The target was the TnpV protein from Hungatella. Its binding site was a mostly helical surface, with a methionine-rich hydrophobic stretch bordered by charged side chains.

Target sequence: MSKEALMPLEYTQGEDGMLYPNLSISREKQYDQIPAGKYGKIWKEFMMDHHPERVTDLIMRGEINRMITKVDEEAEERKEQLIQKLLENQPMPVKGDMMNRAAHMNLLMMTAEEVIIREVVCQMR

Starting design, a 66-residue minibinder: MSAADMTDEEFAAYMAEEGPRFAEFLRELRAAGNLEEFETKPLDKYFSEEERRGFRRMYRYLEANQ

Modelled complex:
Amino acid sequence: MSKEALMPLEYTQGEDGMLYPNLSISREKQYDQIPAGKYGKIWKEFMMDHHPERVTDLIMRGEINRMITKVDEEAEERKEQLIQKLLENQPMPVKGDMMNRAAHMNLLMMTAEEVIIREVVCQMR
Amino acid sequence: MSAADMTDEEFAAYMAEEGPRFAEFLRELRAAGNLEEFETKPLDKYFSEEERRGFRRMYRYLEANQ
């Protein structure tokens, strides 16, 4: 009880013009404005299918959008790292046929995505 | 020779032969959800400016002919 007065609080204005403390926005609401990316959407579907009680808990705590953003960020970072590693083992075709080079990159992107979905995205959090 | 550096006649002949292959590639990218990412990150990082201009020229050509 006594420690609540030491915490800075964010406020929102009600329809009556009064300011009310908004404790949820001070911690988690910033993520409500970040659109879910491809991998965050896949993760949410995975969680709804396999761990619906955990999803309910995250929603009740106001943490679901933070987790979606984390999944998006981790998946994209890991995918870029994996693509770079795959390129070390399977370099771009050297000749100037742009279509062969583009097809090579797409194959590596699809390969990396398959791994990332399994290893990073479709995981319980 | 890069598609970006072709004359309009050379490019039209090139697209008569390579256009269907390119259209199929775009369909594969779109089906995999990679079209936007491929246009930004892989093209910028792993392709020369001439290649990127060629890719965009081919893309616009197919859009104009759909």

All structures were predicted, and every binding outcome was inferred from them rather than measured. The binder initially presented three helices to the site: helix 1 lay along target M99 to N106, helix 2 reached M105, M109 and the charged E76, K79 and E80, and helix 3 met M98 and R101. Each round was compared with the working design, the best sequence up to that point.

In round 1, predicted affinity improved with F25→I in helix 1 and K45→R in helix 2. The smaller isoleucine still touched target A102 and A103 but no longer M99 or N106, while arginine preserved the salt bridge to target E80. Elsewhere, binder E28 gained a hydrogen bond to target N106. Neither substitution could be credited alone, and both were carried forward.

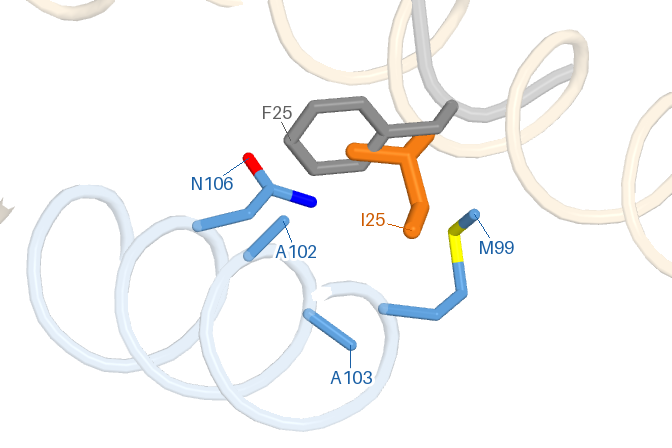
F25→I beside target M99, A102, A103 and N106, with the old side chain gray, the new one orange and target residues blue. Only one of the repeated predictions is pictured each time, with dashes for its possible hydrogen bonds; the text goes by what most predictions agree on, which may be fewer bonds.

Round 2 introduced A32→E into helix 1, which lowered predicted affinity. The backbone hydrogen bond to target K38 survived, and the glutamate reached target M110, but it also lay near target E113. Repulsion between the two carboxylates may have outweighed the added packing, and alanine was retained.

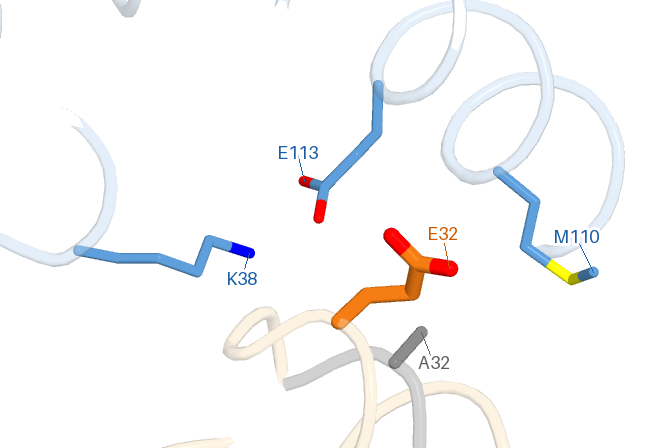
A32→E with target K38, M110 and E113.

With L29→F in helix 1 and L43→V in helix 2, the round 3 binder was predicted to underperform the working design. Phenylalanine kept leucine's contact with target N106 and added M109, whereas the shorter valine lost M109. Binder N34 and F38 also lost packing, suggesting that the pair disturbed its neighbours. Neither was kept.

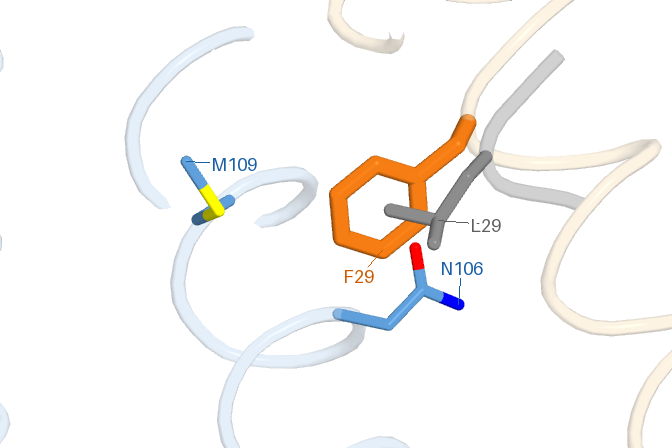
L29→F with target N106 and M109.

In round 4, E28→K in helix 1 and F38→L in helix 2 severely compromised predicted affinity. Lysine gave up the hydrogen bond to target N106 and only grazed N106 and M110. Binder F38 had rested against target A102, but leucine found no stable contact, perhaps for lack of reach. Either loss could have contributed, and the pair was discarded.

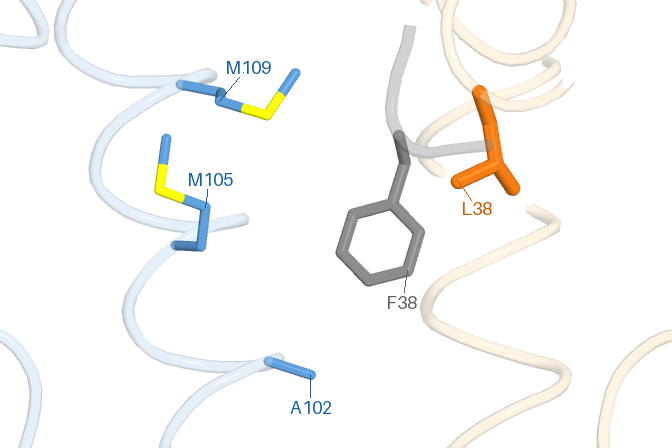
F38→L with target A102, M105 and M109.

Introducing L29→T in helix 1 and M58→W in helix 3 in round 5 sharply lowered predicted affinity. Leucine had contacted target N106, and methionine had lain against target M98 and M99. The variant could not be placed reliably on the target, so no new contacts were available to explain the result. It was set aside.

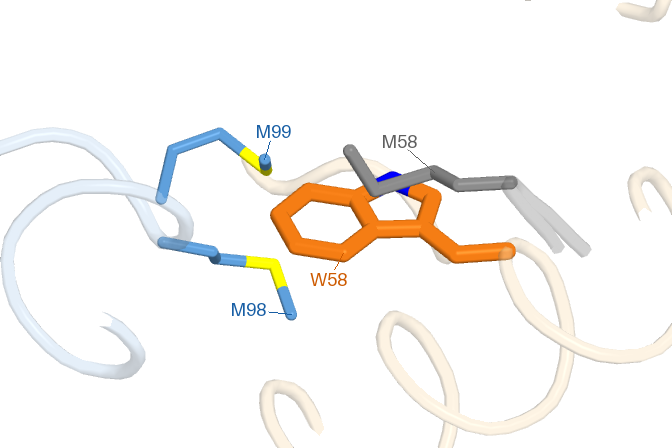
M58→W with target M98 and M99.

With P42→R in helix 2, the round 6 binder was predicted to outperform the working design. Proline had made no consistent contact, whereas arginine formed a salt bridge with target E80 and packed against M105 and M109. Arginine's aliphatic stem and charged tip plausibly suited this boundary between hydrophobic and acidic surface, and removing proline may also have eased a backbone constraint. The substitution was carried forward.

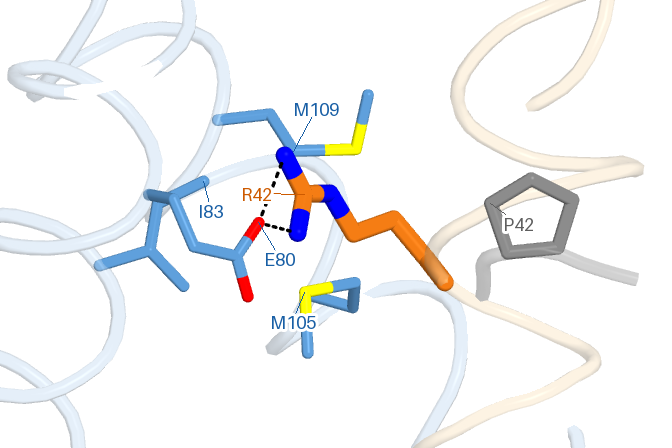
P42→R with target E80, I83, M105 and M109, the old binder superimposed on the new pose.

In round 7, A32→G in helix 1 and F47→Y in the loop after helix 2 left predicted affinity much reduced. Glycine kept the backbone hydrogen bond to target K38. Tyrosine still contacted target M92 and R101, but exchanged packing on A102 and M105 for hydrogen bonds to the backbone of R101 and A102. A hydroxyl may have been costly in this hydrophobic spot, or glycine may have loosened the helix. Both were dropped.

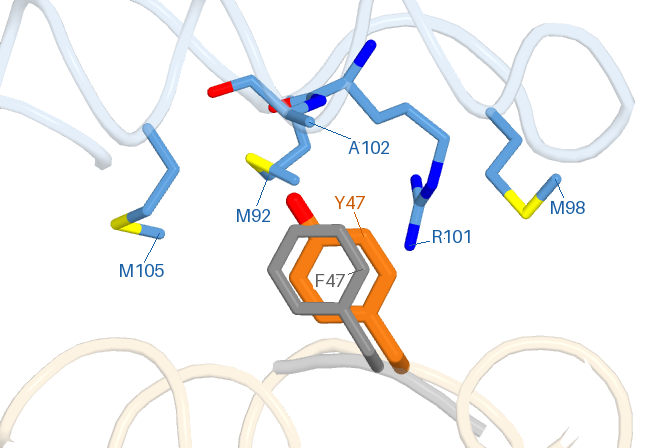
F47→Y with target M92, M98, R101, A102 and M105.

Round 8 introduced E28→D in helix 1 and R42→Y in helix 2, which kept predicted affinity about level. Position 28 still hydrogen-bonded to target N106, now through backbone. Tyrosine lost the salt bridge to target E80 but covered I83, M105 and M109, while binder R21 gained a salt bridge to target D97. Gains and losses may have balanced, and the working design stood.

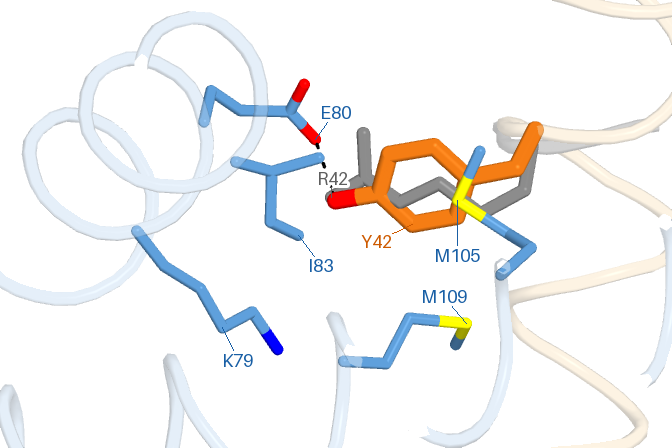
R42→Y with target K79, E80, I83, M105 and M109.

With R42→V alone, the round 9 binder roughly matched the working design in predicted affinity. Valine maintained contact with target M105 and M109 without pairing with E80. That salt bridge therefore appeared dispensable, and the round 6 gain more likely came from nonpolar packing or the removal of proline. Arginine stayed in place.

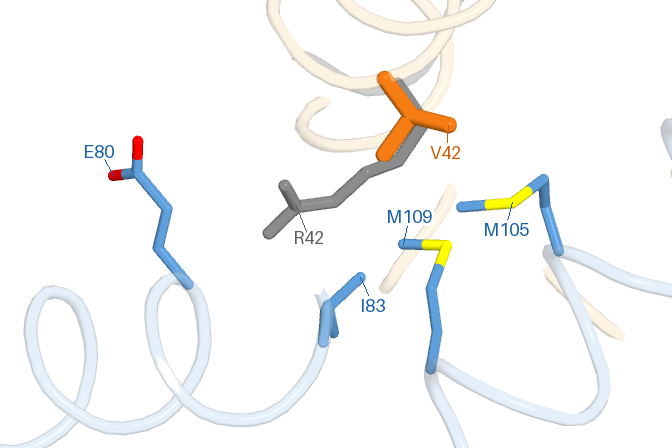
R42→V with target E80, I83, M105 and M109.

In round 10, F22→V in helix 1 and F38→W in helix 2 left predicted affinity essentially unaltered. Valine still reached target M99, and tryptophan covered target A102, M105 and M109 as phenylalanine had. The patch seemed to accommodate a larger aromatic ring, but the pair offered no advantage and was not adopted.

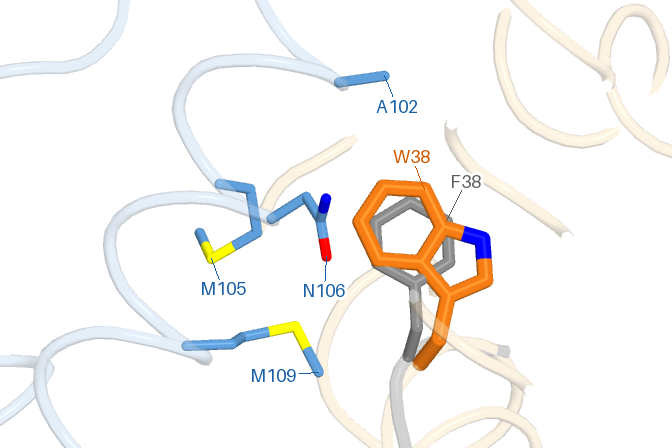
F38→W with target A102, M105, N106 and M109.

Introducing G33→Q in the loop after helix 1 and E51→I in helix 3 lowered predicted affinity in round 11. Glutamine leaned against target K38 in place of glycine's backbone hydrogen bond. Isoleucine kept contact with target M98 but could not form the salt bridge to R101. The loss of either polar interaction might explain the decline, and neither substitution was retained.

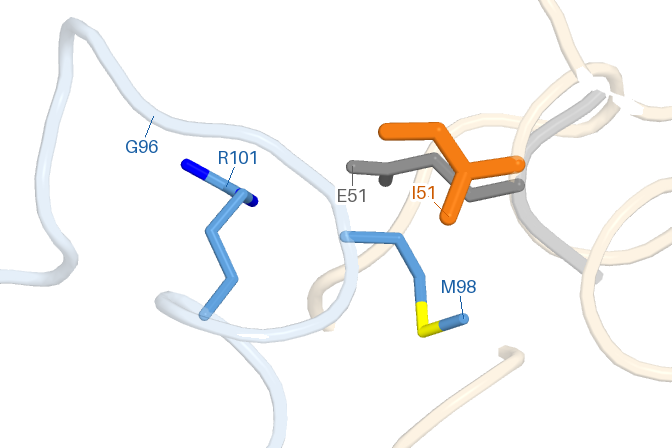
E51→I with target G96, M98 and R101.

With N34→E and F38→Y in helix 2, the round 12 binder was predicted to be on a par with the working design. Glutamate turned hydrogen bonds with target K38 and K79 into salt bridges, though its proximity to target E113 may have offset them. Tyrosine stayed against target M105 and M109 and hydrogen-bonded to the A102 backbone. The working design was unchanged.

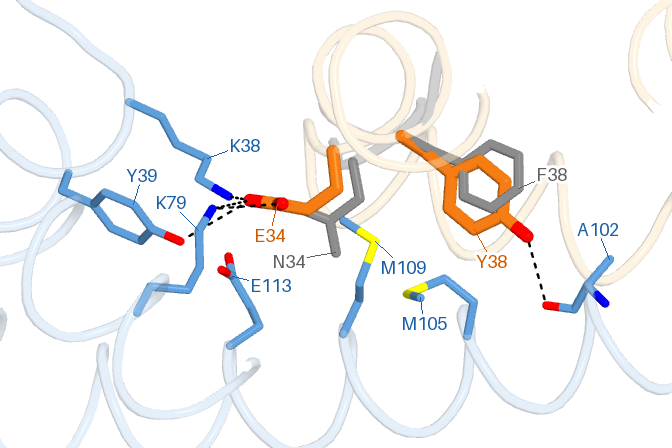
N34→E and F38→Y with target K38, Y39, K79, A102, M105, M109 and E113.

In round 13, E51→D and Y59→R, both in helix 3, improved predicted affinity. Aspartate preserved the contact with target M98 and the salt bridge to R101, and position 59 made no lasting contact before or after. These direct contacts did not explain the gain. A small repositioning was possible, since binder F22 newly reached target M98, binder A32 met target M110, and binder N34 hydrogen-bonded to target N106, although other contacts lapsed. Both substitutions were carried forward.

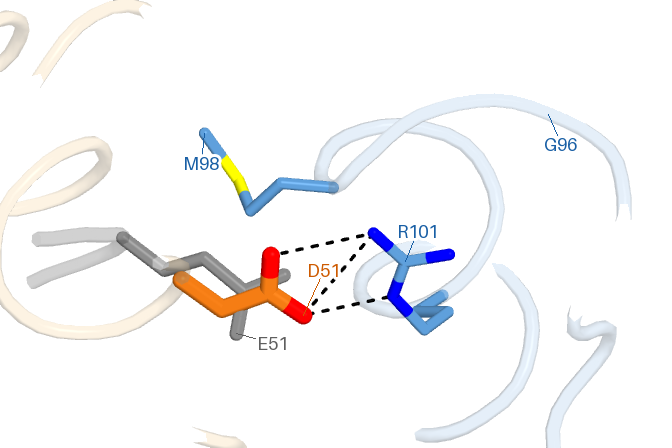
E51→D with target G96, M98 and R101.

Round 14 introduced I25→T and L29→A into helix 1, which reduced predicted affinity. Isoleucine had packed against target M99 and leucine against target N106, but their smaller replacements only brushed those residues. This face of the helix probably needed more nonpolar bulk to reach the target, and the pair was rejected.

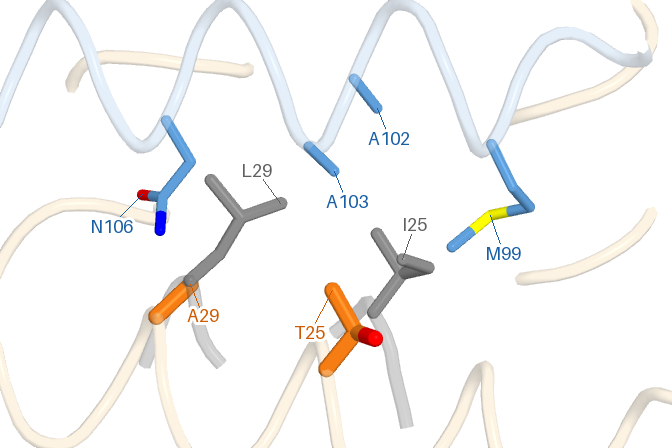
I25→T and L29→A with target M99, A102, A103 and N106.

With R21→F in helix 1 and D51→M in helix 3, the round 15 binder fell below the working design in predicted affinity. Phenylalanine lost arginine's salt bridge to target D97 and hydrogen bond to N100, and scarcely met M99. Methionine lay against target M98 and R101 without pairing with the latter's charge. Nonpolar contact apparently could not replace these interactions, and neither substitution was kept.

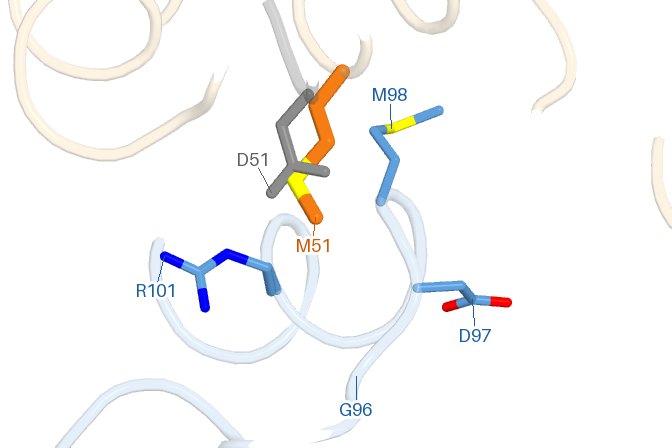
D51→M with target G96, D97, M98 and R101.

In round 16, the reversions R42→P in helix 2 and D51→E in helix 3 compromised predicted affinity. Proline touched target M105 and M109 but lost E80 and I83, while glutamate retained target M98 and R101. Binder Y46 also lost its contacts with target E80 and Q84. The result agreed with round 6 in disfavoring proline, though the two effects were not separated. R42 and D51 remained in the binder.

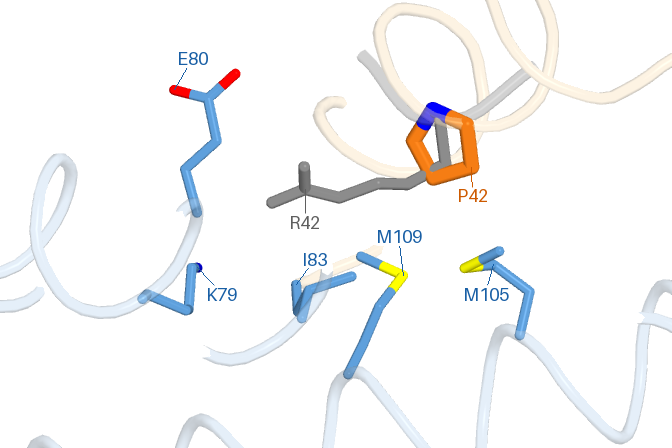
R42→P with target K79, E80, I83, M105 and M109.

Introducing E18→D in helix 1 and F38→H in helix 2 greatly lowered predicted affinity in round 17. Aspartate stayed near the like-charged target D97 and added contact with M99. Histidine hydrogen-bonded to target E76 and no longer covered A102, M105 and M109. Leaving that hydrophobic patch was the likelier cause, in keeping with round 4, and the pair was discarded.

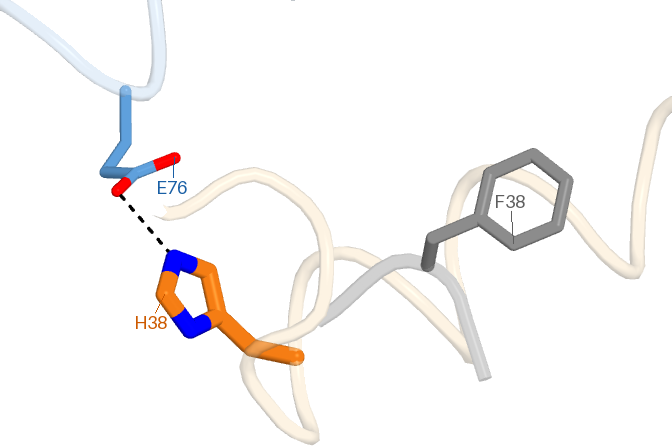
F38→H with target E76, the old binder superimposed on the new pose.

The best design overall came from round 13 and carried F25→I, P42→R, K45→R, E51→D and Y59→R. It was predicted to bind far better than the starting design, with a confidently modelled interface.

Final sequence: MSAADMTDEEFAAYMAEEGPRFAEILRELRAAGNLEEFETKRLDRYFSEEDRRGFRRMRRYLEANQ

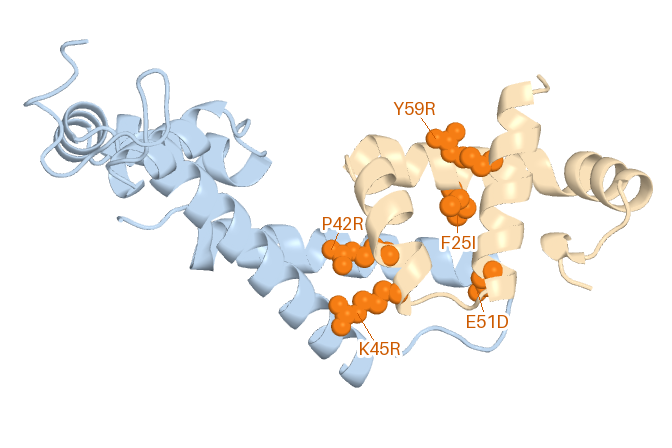
The final complex, with the target pale blue, the binder pale orange and side chains that differ from the start as orange spheres.

Taken together, the predictions favored a hydrophobic centre with complementary charges around it. Binder position 38 suited a large aromatic side chain over target A102, M105 and M109: designs with phenylalanine, tryptophan or tyrosine fared alike. Binder F47 covered target M92, R101, A102 and M105, and binder Y46 extended the interface to target I83 and L87. Nonpolar binder residues 22, 25, 55 and 58 met target M98 or M99, and leucine at 29 met target N106. Binder Y46 and F55 were never varied, so their roles rested on contacts alone.

At the rim, the predictions favored binder arginine at 21 opposite target D97 and an acidic residue at 51 opposite target R101. A basic residue at binder position 45 paired with target E80, while position 42 accepted arginine, tyrosine or valine. The clearest choices to avoid in the binder, each tested alone, were proline at 42 and glutamate at 32 near target E113. Paired substitutions also argued, less directly, against leucine or histidine at 38, tyrosine at 47, small side chains at 25 and 29, and nonpolar replacements at 21 and 51.